Interviewer: The target is diphosphoinositol polyphosphate phosphohydrolase 1-like, from Comatulida.

Target sequence: MAREIRNKDSKMKKKTNSERTYYADGYRKRSASLCFRTSDFDEVLLVSSTGSPENWVVPGGGLEPDESAGDAAVRELKEEAGVIGRVGKHIGDFELEEGGKKKRTSVFCLVFEEELDEWLDKTESGRRRMWFNIKDALNELKKYKHSQSIYLEESLKTR

Starting minibinder: MVEIKENENGITATFRYTEDGEPVAETLYGIKNPETGRWYVFYLLKRESPDPTQKLQLLAESVPEEEIREVVEEFREEYESQ

Predicted starting complex, target first:
């Protein structure tokens, strides 16, 4: 007699698909937060990947209903990295199709204001944060999240 | 005409032009995975406008080190032949 609940914990831990948002052309709404430690833009904040914790990624995620992409960038930075940042330049909206999935990521530069000692993803999943100089950040992204290395490189061209 | 920039884990080739009075940049991004030594190739179309839309496309995965410059040169030749 197999109970049908053995996989429910992993499914119930995901945000429901009813909270995912899409543009009219079917692209998923996402944001990415390039938070720089100072106005010199020499260091950027990365967070550990939840699926592969030895790897580092740019903070970001899906927009909530009626949320602007800039507000999402601030919110995701706070939730994932425990960092408060001020929204700066909108680098662009990047359309990407991979494996049949379509996403449009709005990429923002943010300037660091404050680190919190406790934050949502640290508590819920042990997620880590770290400041990387630009060269090291690009190296980390090129190992795992290749498209995000392009987001970082493009941000450096527009400052 | 095609600007090429290279560093230890990356190579880019950018073609810039004007279309209907708007600046356009088309960039081939070669990205070396430092753990595997294999390259990814992305294409980026960038329009400079008040509402910039960037089209990013993965063109190739796992390109060997010895082939990446041929890929970049084919991109340059395609654009310079137009």
């Amino acid at each position: 007699m197999a109970r049908e609940i053995r996989n429910k914990d992993s499914k119930m831990k995901k945000k429901t698909n009813s909270e995912r948002t899409y543009y009219a052309d079917g692209y998923r709404k996402r944001s990415a937060s390039l938070c720089f430690r100072t106005s010199d833009f020499d260091e950027v904040l990365l967070v550990s990947s939840t699926g592969s914790p030895e790897n580092w990624v740019v903070p970001g995620g899906g927009l909530e209903p009626d949320e602007s992409a800039g507000d999402a960038a601030v919110r995701e930075l706070k939730e994932e990295a425990g960092v408060i940042g001020r929204v700066g330049k909108h680098i662009g909206d990047f359309e990407l199709e991979e494996g049949g999935k379509k996403k449009r990521t709005s990429v923002f530069c943010l300037v660091f204001e404050e680190e919190l000692d406790e934050w949502l993803d640290k508590t819920e999943s042990g997620r880590r944060r770290m400041w990387f100089n630009i060269k090291d950040a690009l190296n980390e992204l090129k190992k795992y999240k290749h498209s995000q290395s392009i987001y970082l490189e493009e941000s450096l061209k527009t400052r | 005409m095609v600007e090429i920039k290279e560093n230890e884990n990356g190579i880019t080739a950018t073609f810039r032009y004007t279309e209907d009075g708007e600046p356009v940049a088309e960039t081939l991004y070669g990205i070396k995975n430092p753990e595997t030594g294999r390259w990814y190739v992305f294409y980026l179309l960038k329009r400079e406008s008040p509402d910039p839309t960037q089209k990013l496309q993965l063109l190739a995965e796992s390109v060997p080190e010895e082939e990446i410059r041929e890929v970049v040169e084919e991109f340059r030749e395609e654009y310079e032949s137009q």

Designer: All structures and binding outcomes here are inferred by computation, not measured.

Interviewer: What happens with P34M, in a binder loop?

Designer: The variant ranks far lower than the starting design, our reference. Pro34 rests against the target's Asn139, Lys142 and Lys143, but with methionine the complex cannot be modelled reliably. Proline's rigid ring may hold the loop in shape for those contacts.

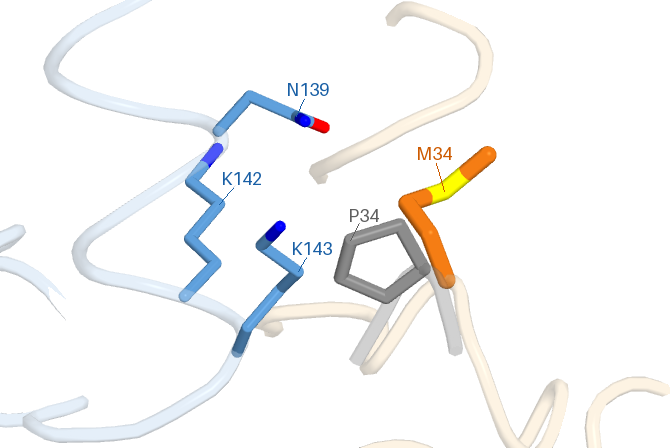
P34M, overlaid on the earlier pose, with the old side chain gray, the new one orange and target residues Asn139, Lys142 and Lys143 blue. The close-ups each come from a single predicted structure, whose polar contacts are dashed; the text follows the consensus of the predictions, so the two can differ.

Interviewer: And L44R, on the binder's fourth strand?

Designer: It is predicted to impair binding. Leu44 lies against the target's Phe94 and Glu154. Arginine forms a salt bridge with Glu154, but gives up Phe94 and brings positive charge near the target's Lys157. The binder's Tyr29, Asn33 and Tyr40 lose contacts too. The salt bridge apparently cannot repay those costs.

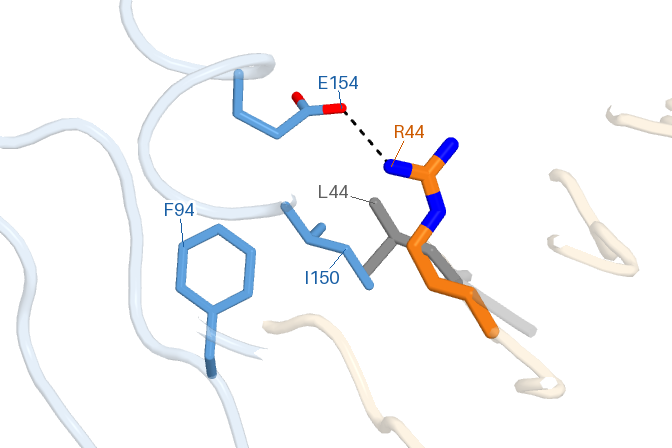
L44R beside target residues Phe94, Ile150 and Glu154.

Interviewer: What about L44N?

Designer: Predicted binding is weaker. The small, polar asparagine leaves the target's Phe94 and only grazes Glu154. The binder's Gln54 gains contact with Glu154, but its Asn33 and Tyr40 lose hydrogen bonds. This position seems to need leucine's nonpolar contact with Phe94.

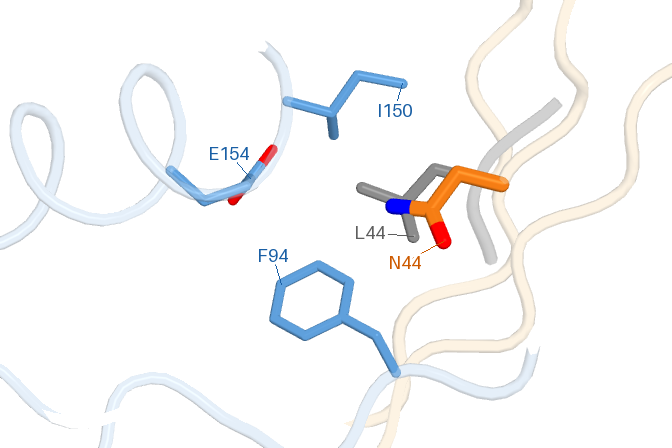
L44N beside target residues Phe94, Ile150 and Glu154.

Interviewer: How does F42L fare, on the same strand?

Designer: It is expected to be a much weaker binder. Phe42 spans His146, Ser147 and Ile150 on a target helix. Leucine keeps the outer two but misses Ser147, and the binder's Asn33 and Tyr40 again lose hydrogen bonds. The ring's breadth probably matters, beyond being hydrophobic.

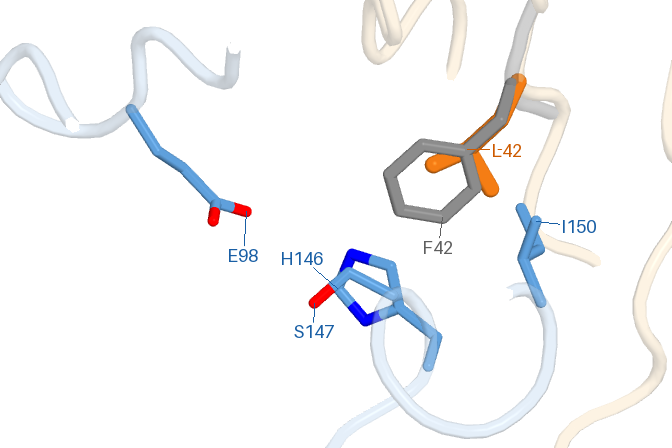
F42L with target residues Glu98, His146, Ser147 and Ile150.

Interviewer: What does A60L do, on the fifth strand?

Designer: It ranks higher and becomes the reference. Neither alanine nor leucine makes steady contact with the target. Elsewhere, the binder's Ile31 gains contact with the target's His146, while Tyr40 loses its hydrogen bond to that histidine. Leucine might steady the binder's own sheet, but the contacts do not really explain the gain.

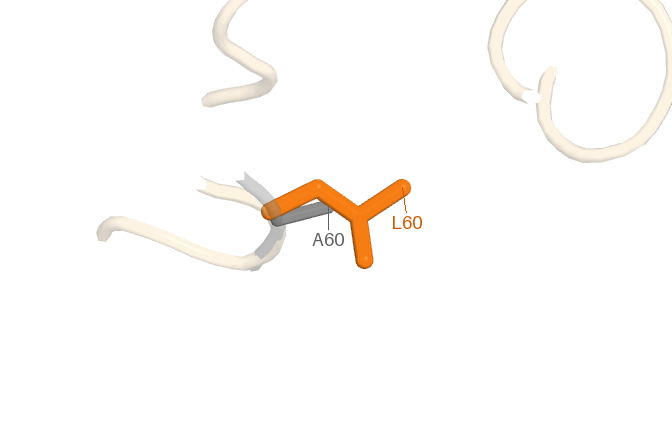
A60L, with no target residue near enough to show.

Interviewer: With Leu60 in place, what about F42Q?

Designer: It ranks far lower, and no dependable binding arrangement emerges. Glutamine puts a flexible, polar chain where the ring covered the target's His146, Ser147 and Ile150. Together with the leucine result, that suggests a need for a broad nonpolar face.

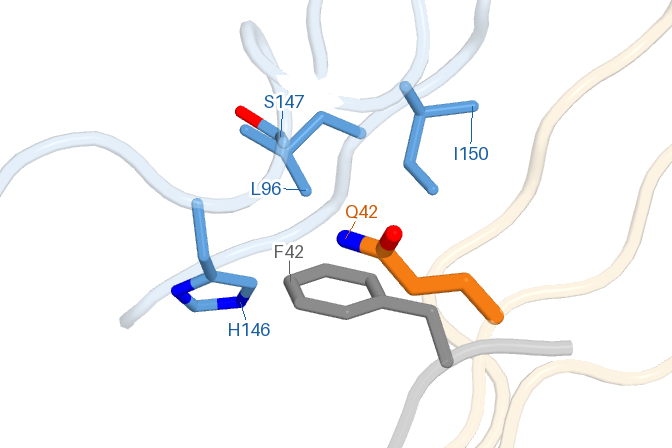
F42Q with target residues Leu96, His146, Ser147 and Ile150.

Interviewer: And T12Y, on the second strand?

Designer: This variant is predicted to bind more weakly. Thr12 only brushes the target's Glu153, whereas tyrosine lies against it and forms a hydrogen bond. However, the binder's Ile31 loses the target's His146. The bulky ring may gain its local contact by unsettling the fit elsewhere.

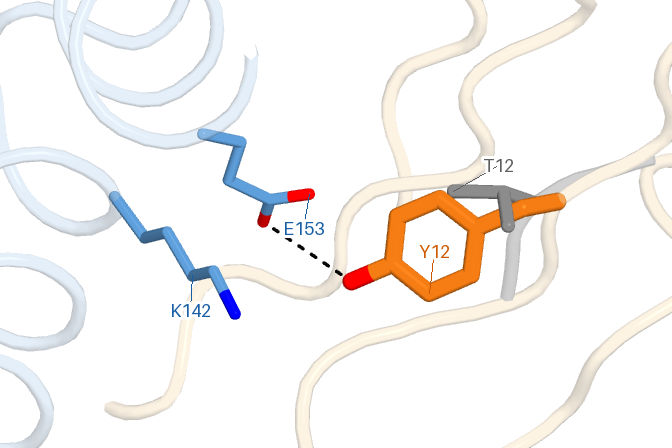
T12Y near target residues Lys142 and Glu153.

Interviewer: What comes of L56Y, on the fifth strand?

Designer: Predicted binding is much weaker. Leu56 forms a backbone-to-backbone hydrogen bond with the target's Glu95 and tucks its side chain against Leu96 and Ile150. With tyrosine, the binder's placement becomes uncertain. A large ring with a polar tip is plausibly too much for that space between target strand and helix.

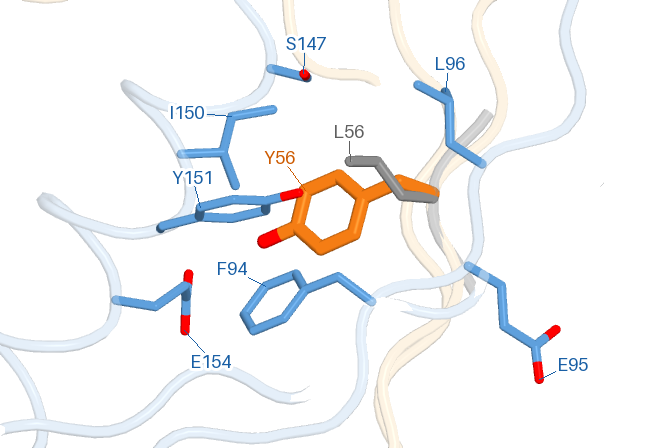
L56Y among target residues including Phe94, Glu95, Leu96, Ile150 and Tyr151.

Interviewer: How about Y29M, on the third strand?

Designer: It is predicted to impair binding severely. Tyr29 leans on the target's Ile150 and Glu153 and hydrogen bonds to Glu154 and Lys157. Methionine keeps only Ile150. The binder shifts, its Asn9 losing a hydrogen bond to the target's Asn139 and its Ile31 leaving His146. Tyrosine likely suits this spot by offering a ring to the nonpolar surface and a hydroxyl to the charged neighbours.

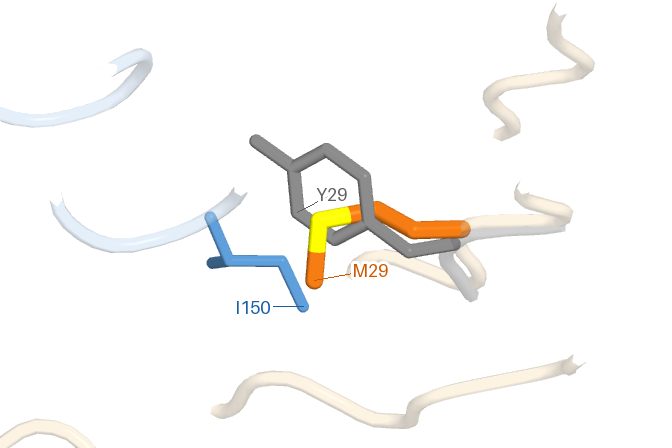
Y29M near target residue Ile150, with the old binder overlaid on the new pose.

Interviewer: Back at position 56, what does L56K give?

Designer: A variant that ranks far lower, without a trustworthy model of the complex. Lysine would put a charge where leucine meets the target's hydrophobic Leu96 and Ile150, and burying it there is probably costly.

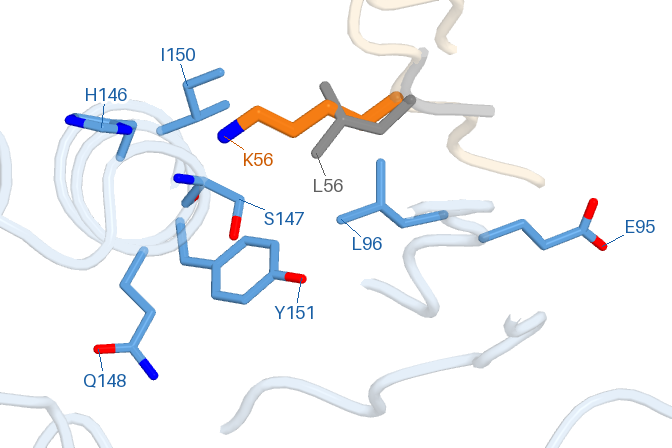
L56K, overlaid on the earlier pose, among target residues including Glu95, Leu96, Ser147 and Ile150.

Interviewer: And L44I?

Designer: It is expected to be a far weaker binder. Isoleucine holds neither of leucine's contacts with the target's Phe94 and Glu154. The binder's Leu56 picks up Phe94 and Tyr40 regains its hydrogen bond, but Tyr29 and Ile31 each lose a contact. Isoleucine branches closer to the backbone, so shape seems to count as well as hydrophobicity. All three replacements for Leu44 miss Phe94.

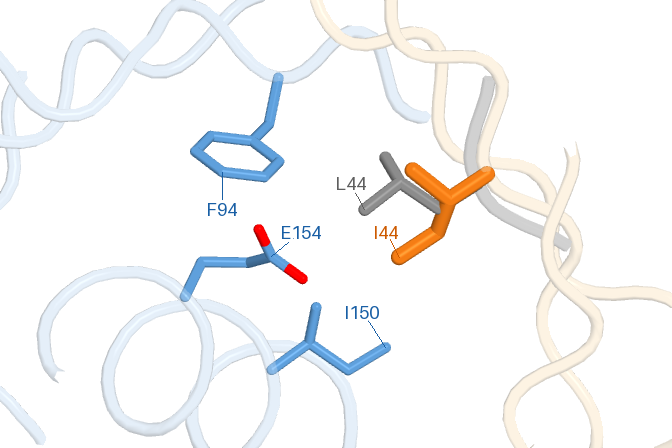
L44I beside target residues Phe94, Ile150 and Glu154.

Interviewer: What about Y40H, on the fourth strand?

Designer: It ranks about the same, so the reference keeps tyrosine. Both rings sit against the target's His146, and histidine adds a hydrogen bond to it. Ring contact may be enough here, with the extra bond contributing little.

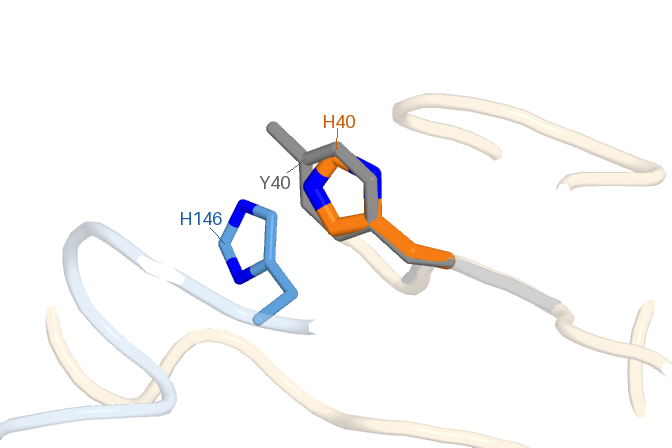
Y40H next to target residue His146.

Interviewer: How does L56F do?

Designer: It is predicted to bind far more weakly. Phenylalanine keeps leucine's contacts and adds the target's Phe94, Ser147 and Tyr151, while the binder's Tyr40 regains its hydrogen bond. Yet the binder's Asn9, Tyr29 and Ile31 all lose contacts, and its Asp51 comes near the target's similarly charged Asp93. The larger ring may wedge the rest of the interface out of position.

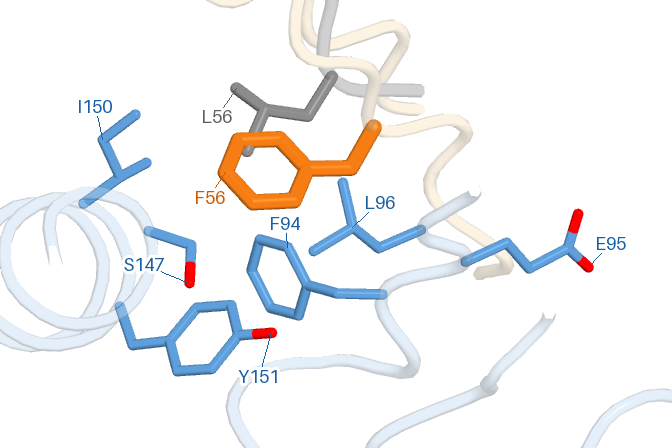
L56F among target residues Phe94, Glu95, Leu96, Ser147, Ile150 and Tyr151.

Interviewer: And L56S?

Designer: That ranks far lower too, with no convincing placement on the target. Small, polar serine would probably leave the space by the target's Leu96 and Ile150 unfilled. Since larger, charged and smaller residues all fare badly, the site appears to favor a medium-sized nonpolar one.

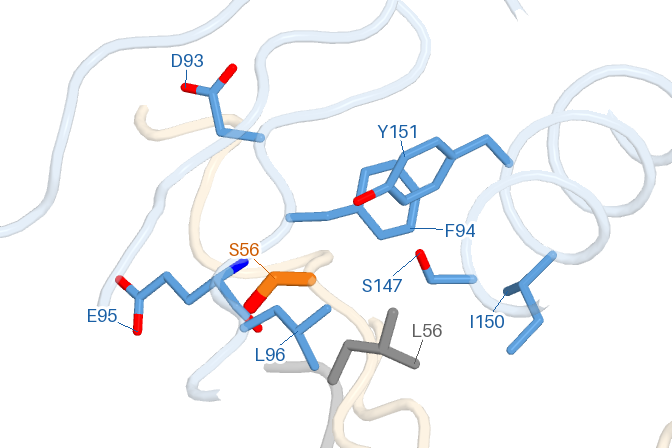
L56S, overlaid on the earlier pose, with target residues including Phe94, Glu95, Leu96 and Ile150.

Interviewer: What does E35D change, in the loop beside Pro34?

Designer: Predicted binding is essentially unchanged, and Glu35 stays. Aspartate keeps glutamate's contact with the target's Lys143 and forms a salt bridge to it, while the binder's Gln54 loses a hydrogen bond to the backbone of the target's Ile91. Either acid seems to suit that lysine.

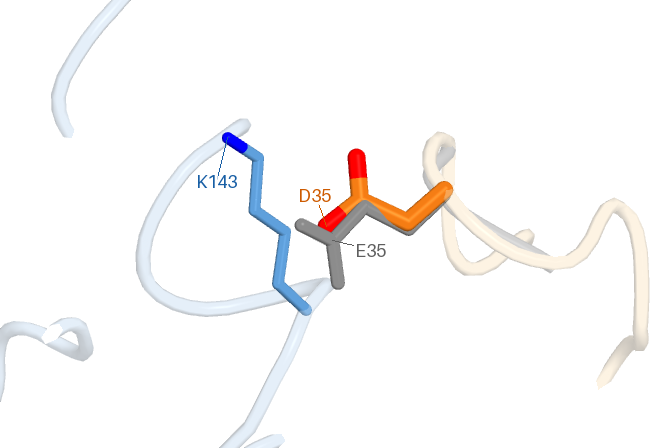
E35D next to target residue Lys143.

Interviewer: And T12N?

Designer: It is predicted to improve binding and becomes the reference. Asparagine turns threonine's glancing contact with the target's Glu153 into a hydrogen bond, with no losses elsewhere. Tyrosine also makes that bond yet ranks lower, so the advantage probably lies in making it with a compact side chain.

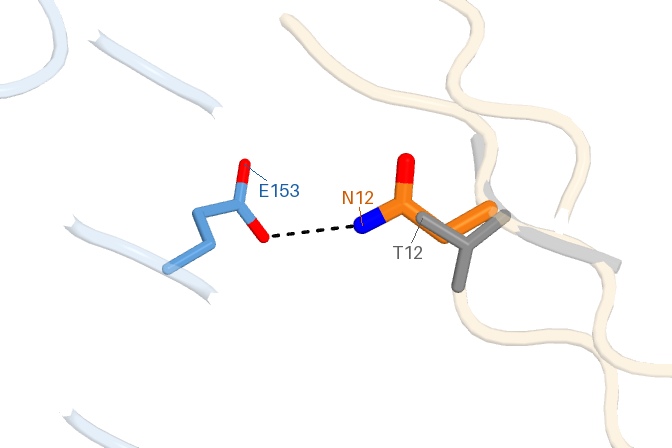
T12N next to target residue Glu153.

Interviewer: Which design is best overall?

Designer: The one carrying T12N+A60L, which ranks far higher than the start and has a confidently predicted interface.

Final sequence: MVEIKENENGINATFRYTEDGEPVAETLYGIKNPETGRWYVFYLLKRESPDPTQKLQLLLESVPEEEIREVVEEFREEYESQ

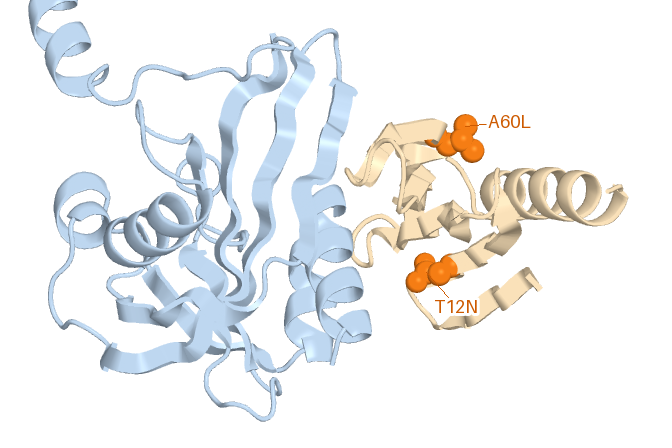
The final complex, with the target pale blue, the binder pale orange and the side chains that differ from the start as orange spheres.

Interviewer: What does this target want from a binder?

Designer: The predictions favor a binder strand whose backbone pairs with the target's Asp93 and Glu95, here through Gln54 and Leu56, beside a closely fitted nonpolar patch. On the binder, that means leucine at 56 against the target's Leu96 and Ile150, leucine at 44 against Phe94, and phenylalanine at 42 across His146, Ser147 and Ile150.

Around that patch, they favor the binder's Tyr29 bonding to the target's Glu154 and Lys157, Pro34 by Lys142 and Lys143, and a compact hydrogen bond donor at 12 for Glu153. Leu60 is favored for unclear reasons. Position 40 accepts tyrosine or histidine, and 35 either acid.

They argue against polar or charged residues in the nonpolar patch, changes to its size or branching, and added contacts that come at the expense of the wider fit.